# Mutations in a nanobody directed at an ATP synthase epsilon chain

The nanobody covered a surface made mostly of β-strands on the ATP synthase epsilon chain of a Paracoccaceae bacterium, where hydrophobic side chains lay among polar and charged ones. Nothing was measured experimentally: all structures and effects on binding were predicted by a model.

Target sequence: MHFDLVSPEKSVASIEVDAVDLPGVEGDMTAMDGHLPMLTSLRPGFVKARVGGDETRYVVAGGFVEITADSVTVLADEVFPEEEFTTPVLDDLVSRLEETASTKEMQEKDKAEKRLGDAISLRSQISH

Starting nanobody sequence: DVQLQESGGGSVQAGGSLTLSCTASGLTSNNYLAGWYRQAPGKERELIATIMRQGGTMYKDSVQGRFIITRDNTGDNTKSTVTLQMNRLKPEDTAVYYCNTYDIPRPRPTWGQGTRVTVSS

Folding the sequences together gives this model.
């Protein structure tokens, strides 16, 4: 299946893959050939593109994904290849999300705090 | 190369409506991906609305239910238009608005100058 990963500042990937793991807001999911058509939002997390025994990992800071029977297209707010997603980069993202949550109220604050929590949890997955 | 031109910005009172347009020329496909972005003073540019290759639309929570993105592919490649209908505008919507299109695998176009929207209370 074809996988495209795009951000406003970078065209990051356009490759053929066996599967893509996605950090959907409704839960983690895997897209493969023959997947039902789906459109959903992404939370901060890893997008993992699998080709054979190899896996390429990207960090997204939210975005949208469209899945068809033979394609996956991700338009992300921010994208970092795994090797570029260092502790300073994560600390900057967390700081920006903390500021956002501090300015929100009620239901919007709850959503912003969940997004912040998802970003913080990435710290245990960083390899430098 | 794909060329973008944003238009339709202006000043409006809170509760008002505006329609932004983005003319894209040089596309090779009718199923391109498109998005609207905005940048308020001192803030980062944020994606607020997208229309995906199959026509599905997604919105940021801050604009959901108020903004509508549409795509018109009925003209030739020099007349493709992406539209953002903005309703019930709030002062917080004050920003410079940008569009972009993604005719993957082709490179995305360079950002335009955008179109300014000012919402007064």
């Amino acid at each position: 299946m074809h996988f495209d990963l795009v951000s406003p500042e970078k065209s990051v990937a356009s490759i053929e893959v066996d599967a893509v793991d996605l950090p959907g807001v409704e839960g983690d999911m895997t897209a493969m050939d023959g997947h039902l058509p789906m459109l959903t939002s992404l939370r901060p997390g890893f997008v993992k593109a699998r080709v054979g025994g190899d896996e390429t990992r990207y960090v997204v800071a939210g975005g949208f994904v469209e899945i068809t029977a033979d394609s996956v297209t991700v338009l992300a707010d921010e994208v970092f290849p795994e090797e570029e997603f260092t502790t300073p980069v994560l600390d900057d993202l967390v700081s920006r999300l903390e500021e956002t949550a501090s300015t929100k109220e009620m239901q919007e604050k709850d959503k912003a705090e969940k997004r912040l929590g998802d970003a913080i949890s990435l710290r245990s997955q960083i390899s430098h | 190369d794909v060329q973008l031109q944003e238009s339709g910005g202006g000043s409006v009172q809170a509760g008002g409506s505006l329609t932004l347009s983005c003319t894209a020329s040089g596309l090779t496909s009718n199923n391109y991906l498109a998005g609207w972005y905005r940048q308020a003073p001192g803030k980062e540019r944020e994606l607020i609305a997208t229309i995906m290759r199959q026509g599905g639309t997604m919105y940021k929570d801050s604009v959901q239910g108020r903004f509508i993105i549409t795509r018109d592919n009925t003209g030739d490649n020099t007349k493709s238009t992406v539209t953002l209908q903005m309703n019930r505008l709030k002062p917080e919507d004050t920003a410079v608005y940008y569009c972009n299109t993604y005719d993957i695998p082709r490179p995305r176009p360079t950002w335009g100058q955008g179109t300014r929207v000012t919402v007064s209370s």

Residues were numbered sequentially along each chain, without an antibody numbering scheme. Each mutant was compared with the template, the best design up to that point, and its mutations were carried forward only if it ranked higher.

## M52D

In CDR2, binder M52 rested against target V65, E66 and T73. Benchmarked against the template, M52D ranked about equally for predicted binding. The pose shifted, and the aspartate met target L39 and the like-charged E66. A new salt bridge from binder R53 to target E66 may have offset the repulsion.

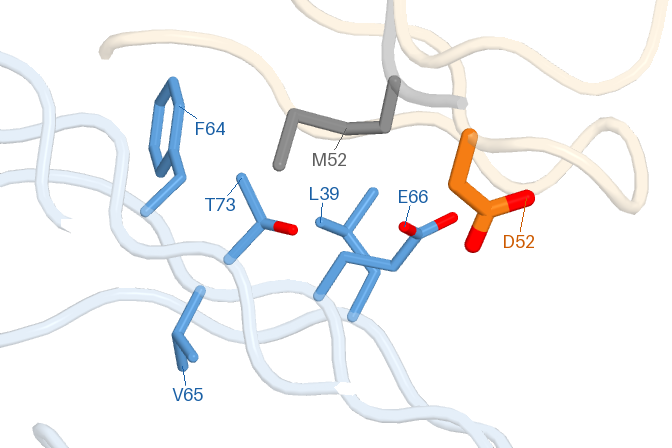
M52D beside target L39, F64 and E66, with the old side chain gray, the new one orange and target residues blue. Each close-up shows one of several predicted models, with close polar atoms joined by dashes; some don't hold up in repeat predictions, and the text doesn't count them.

## M52H

Histidine was next to replace the methionine lying against target V65, E66 and T73. Following M52H, the target was predicted to be bound far worse than by the template. No reliable pose emerged, so contacts could not explain why histidine fared worse than aspartate.

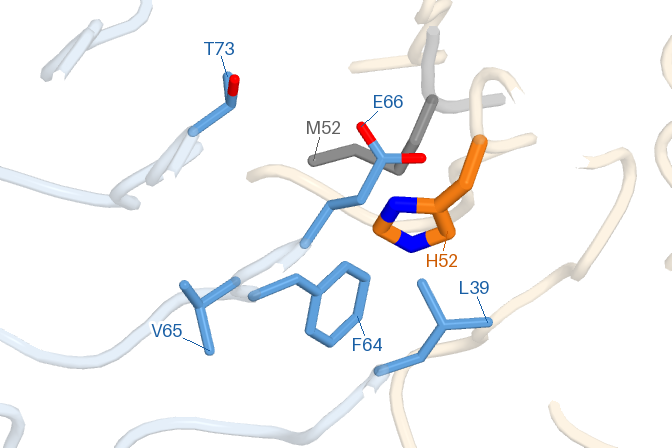
M52H with target V65, E66 and T73.

## Y59F

Y59F removed the hydroxyl from a CDR2 residue that only grazed target F64. Relative to the template, it was expected to bind about the same. The phenylalanine remained peripheral, suggesting that the hydroxyl contributed little.

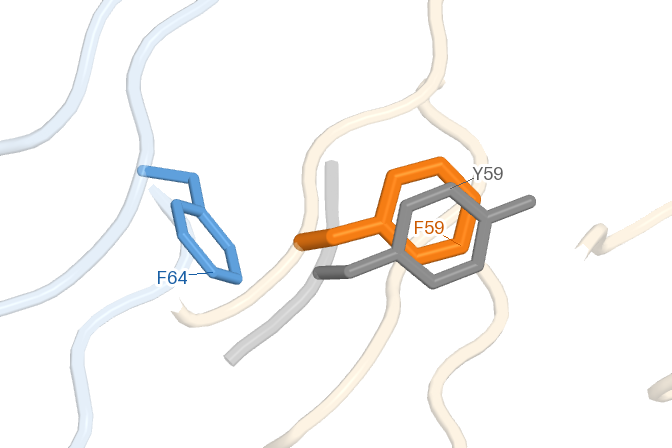
Y59F near target F64.

## P107R

Binder P107, in CDR3, had no consistent contact with the target. P107R ranked higher for predicted binding and became the template. The arginine reached target S11 and S14 and hydrogen-bonded to S14. Its long polar side chain probably suited this serine-bearing strand and extended the interface.

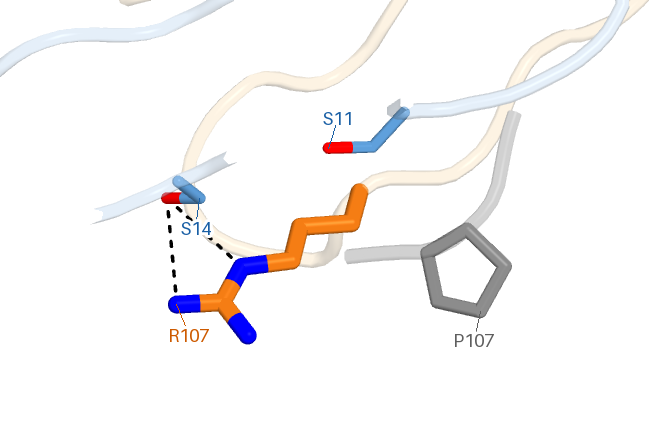
P107R with target S11 and S14.

## G56L

In CDR2, binder G56 lay at the edge of contact with target L39 and E66. After G56L, the target was predicted to be bound far worse. The complex could not be modelled with confidence; the loop may have needed the small size or backbone freedom of glycine.

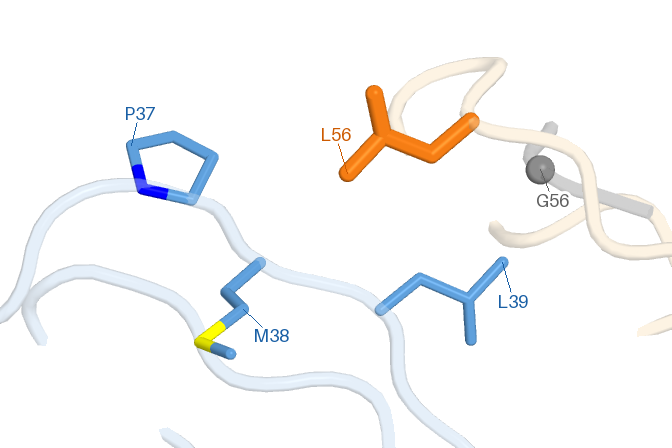
G56L near target P37, M38 and L39.

## L33Q/Y59G/Y102L

Binder L33 (CDR1) contacted target V6 and T73, binder Y59 grazed target F64, and binder Y102 (CDR3) covered target V6, K10 and S11. Relative to the template, the triple mutant was expected to bind far worse. It gave no dependable pose. Lost hydrophobic and aromatic packing was a plausible cause, although no single mutation could be blamed.

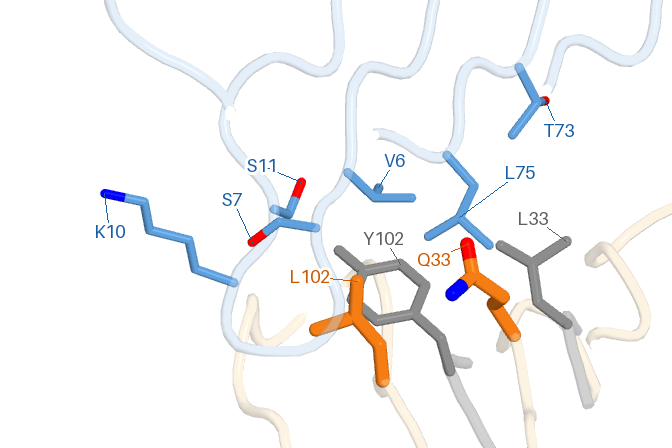
Y102L and L33Q with target V6, K10, S11 and T73.

## R53G/N100D/Y102R

Binder R53 (CDR2) hydrogen-bonded to target E66 and S71. In CDR3, N100 brushed target P8, and Y102 lay on target V6, K10 and S11. Against the template, this mutant ranked far lower for predicted binding. Its placement was uncertain, and the effects of two new CDR3 charges, a lost ring and a more flexible CDR2 could not be separated.

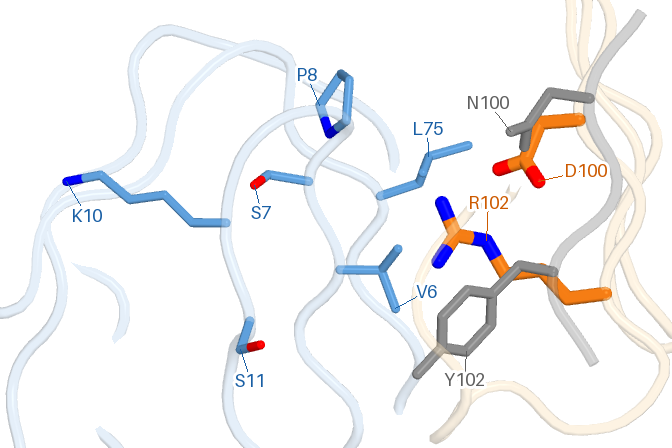
Y102R and N100D with target V6, P8, K10 and S11.

## M52F/Y102H/I104L

Binder M52 now touched target L39, E66, T73 and L75. In CDR3, Y102 still covered target V6, K10 and S11, while I104 scarcely reached target D4. Following the three mutations, the target was predicted to be bound better, and all three entered the template.

Binder F52 spanned target L39, F64, V65, E66 and T73. Binder H102 touched target V6 and hydrogen-bonded to the backbone of target S7, while binder L104 remained marginal. Both the broad ring and the new hydrogen bond could have helped, but this mutant isolated neither.

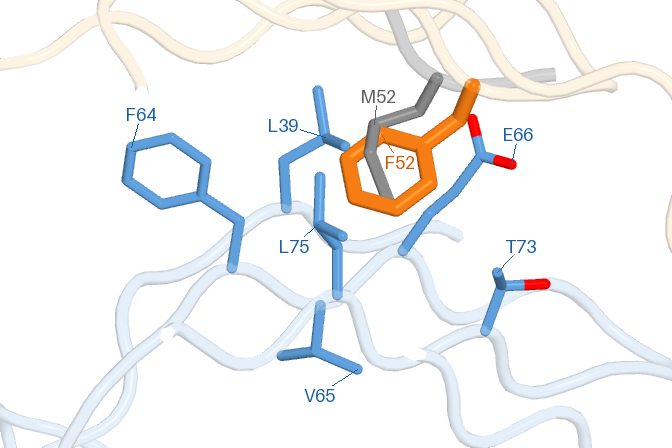
M52F among target L39, F64, V65, E66, T73 and L75.

## M58K

Binder M58, in CDR2, lay across target L39, T40, S41 and F64. Compared with the template, M58K was expected to bind far worse. Lysine kept these contacts except target S41, and binder G56 lost a backbone hydrogen bond to target E66. The penalty may have reflected this disturbance of CDR2 more than the charge itself.

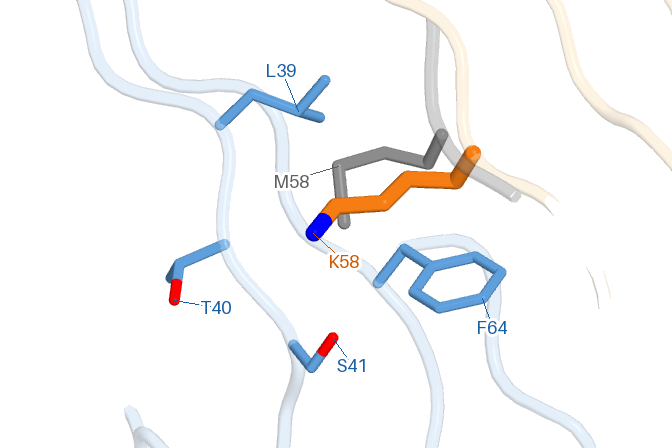
M58K with target L39, T40, S41 and F64.

## Q54L

Binder Q54, in CDR2, touched target E66 and T68 and made a backbone hydrogen bond to the former. Q54L ranked below the template for predicted binding. Leucine retained only target T68, and the bonds from binder positions 54 and 56 to target E66 both disappeared. The polar glutamine probably seated the loop better beside this acidic residue.

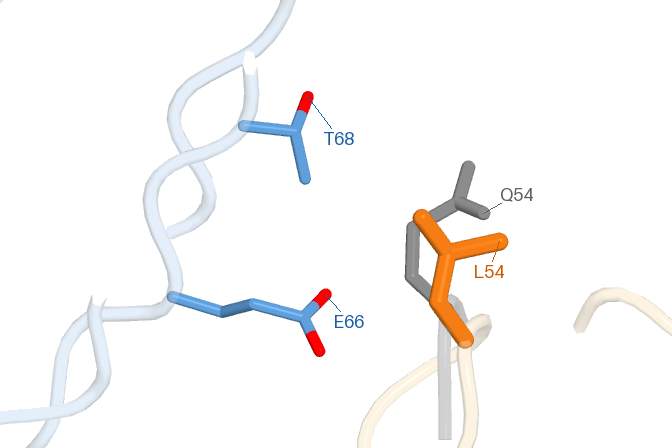
Q54L with target E66 and T68.

## F52R

Arginine replaced the ring that spanned target L39, F64, V65, E66 and T73. Following F52R, the target was predicted to be bound far worse. No trustworthy pose was obtained, possibly because a long cationic side chain fitted this partly hydrophobic patch poorly.

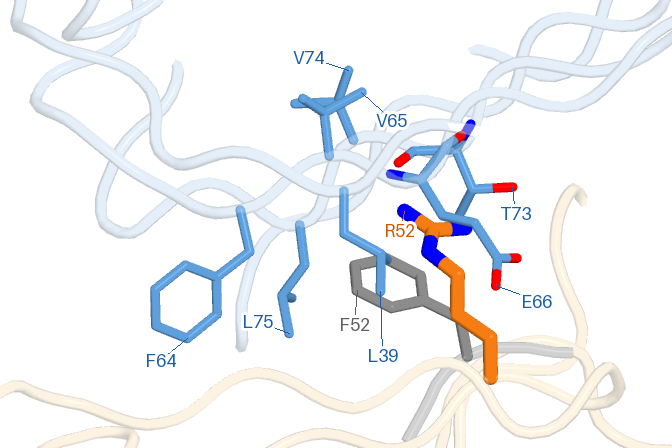
F52R laid onto the template's pose, with target L39, F64, E66 and T73.

## F52L

F52L set a branched aliphatic side chain against the same patch. Relative to the template, it was expected to bind far worse. Leucine reached only target L39 and E66, suggesting that hydrophobicity was insufficient without a matching shape.

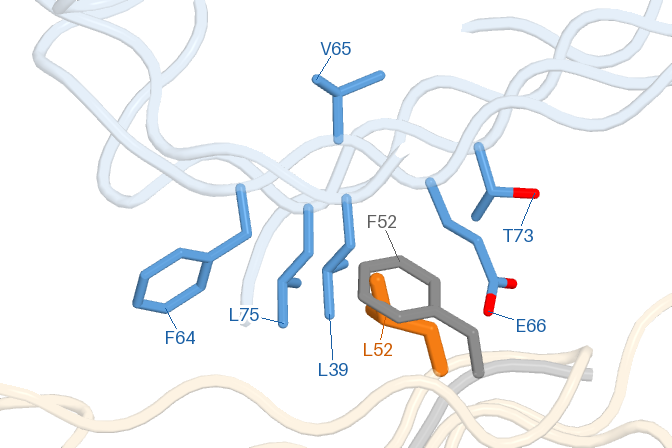
F52L among target L39, F64, E66 and T73.

## F52M

F52M returned the original methionine to that patch while keeping binder H102 and L104. Benchmarked against the template, it ranked lower for predicted binding. Methionine touched only target E66 and T73. This reversion isolated a benefit of phenylalanine, probably its wider coverage of target L39, F64 and V65.

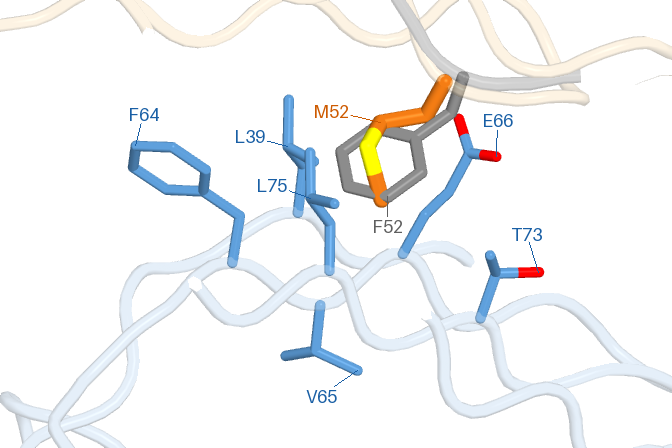
F52M with target L39, F64, V65, E66 and T73.

## G56Y

In this template, binder G56 made a backbone hydrogen bond to target E66. With G56Y, the target was predicted to be bound far worse. Tyrosine kept the bond and leaned on target E66, but binder T50 lost target F64 and binder F52 lost target V65. Together with G56L, this suggested that bulk here disrupted the fit of CDR2.

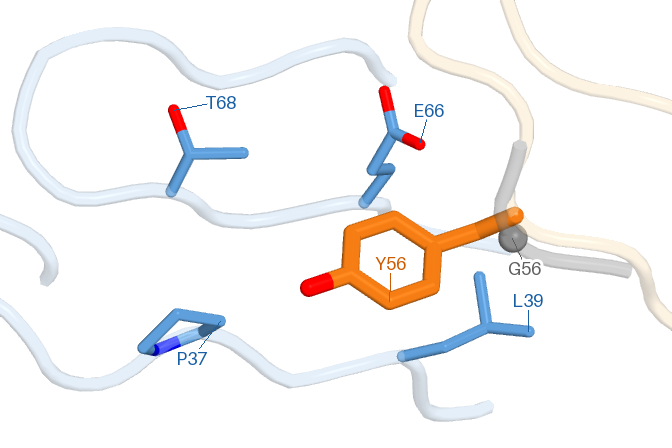
G56Y near target P37, L39, E66 and T68.

## R53P

By this stage, binder R53 only skimmed target E66 and S71. R53P was expected to bind better than the template and was carried forward. Proline itself made little contact, but binder L33 gained target T73, binder H102 gained target K10, and binder N100 hydrogen-bonded to the backbone of target P8. Although some other contacts were lost, a stiffer CDR2 may have improved the overall seating.

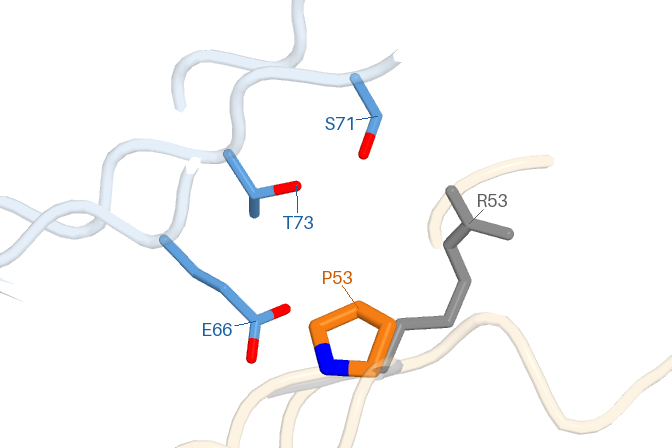
R53P near target E66, S71 and T73.

## L33I/G56K/R107G

Binder L33 touched target T73 and L75, and binder G56 hydrogen-bonded to target E66. Binder R107 lay along target S11 and S14, with hydrogen bonds to the former. Against the template, the triple mutant ranked far lower for predicted binding.

Isoleucine kept only target T73, lysine contacted target L39 without the bond to target E66, and glycine all but released the serine strand. Earlier mutants pointed to positions 56 and 107 as likely contributors, but their shares were unresolved.

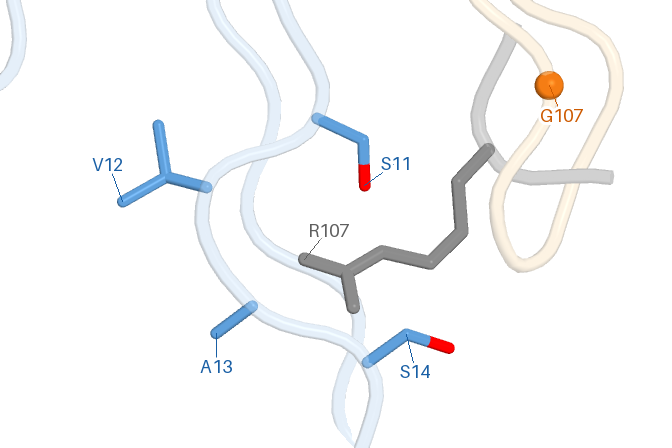
R107G beside target S11, V12, A13 and S14.

## M58K revisited

Binder M58 now contacted target L39, T40 and F64. Following M58K, the target was predicted to be bound about as well as by the template, so methionine stayed. Lysine preserved the same contacts. This time there was no contact with target S41 to lose, and the bond from binder G56 to target E66 survived, which may explain the milder outcome.

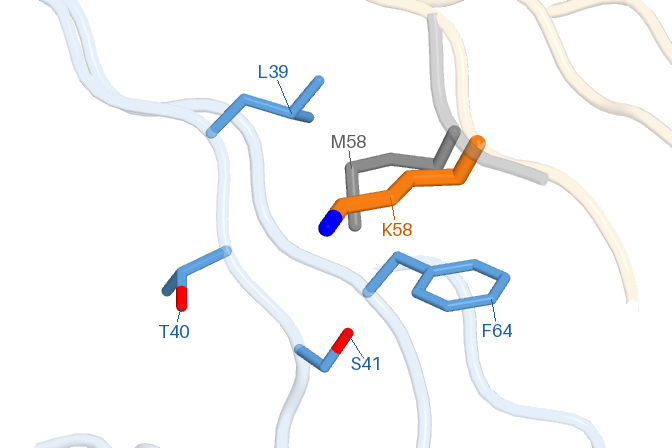
M58K beside target L39, T40, S41 and F64.

## The final design: M52F/R53P/Y102H/I104L/P107R

The best design was the template established by R53P. It ranked far above the starting nanobody for predicted binding, and its interface was modelled with confidence.

Final sequence: DVQLQESGGGSVQAGGSLTLSCTASGLTSNNYLAGWYRQAPGKERELIATIFPQGGTMYKDSVQGRFIITRDNTGDNTKSTVTLQMNRLKPEDTAVYYCNTHDLPRRRPTWGQGTRVTVSS

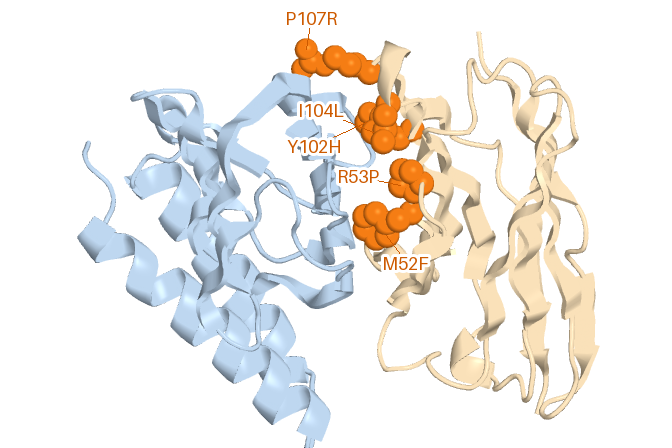
The final complex, with the target pale blue, the binder pale orange and side chains that differ from the start as orange spheres.

## What the predictions favored

In CDR2, the predictions favored phenylalanine at binder position 52, covering target L39, F64, V65, E66, T73 and L75, with binder L33, L47, T50 and M58 sharing that patch. Around it they favored a rigid proline at 53, a polar glutamine at 54 and glycine at 56, the last two making backbone hydrogen bonds to target E66.

In CDR3, they favored a long hydrogen-bonding arginine at 107 against target S11 and S14. Binder N100 and H102 bonded to the backbone of target P8 and S7, respectively, while binder Y37, P109 and W111 gathered around target P8. Binder H102 and L104 were never evaluated individually.

The changes to avoid were bulky residues at binder position 56, leucine at 54, and histidine, arginine or leucine at 52. Lysine at 58 was harmful or neutral depending on the template, so tolerance at that position needed checking in each new background.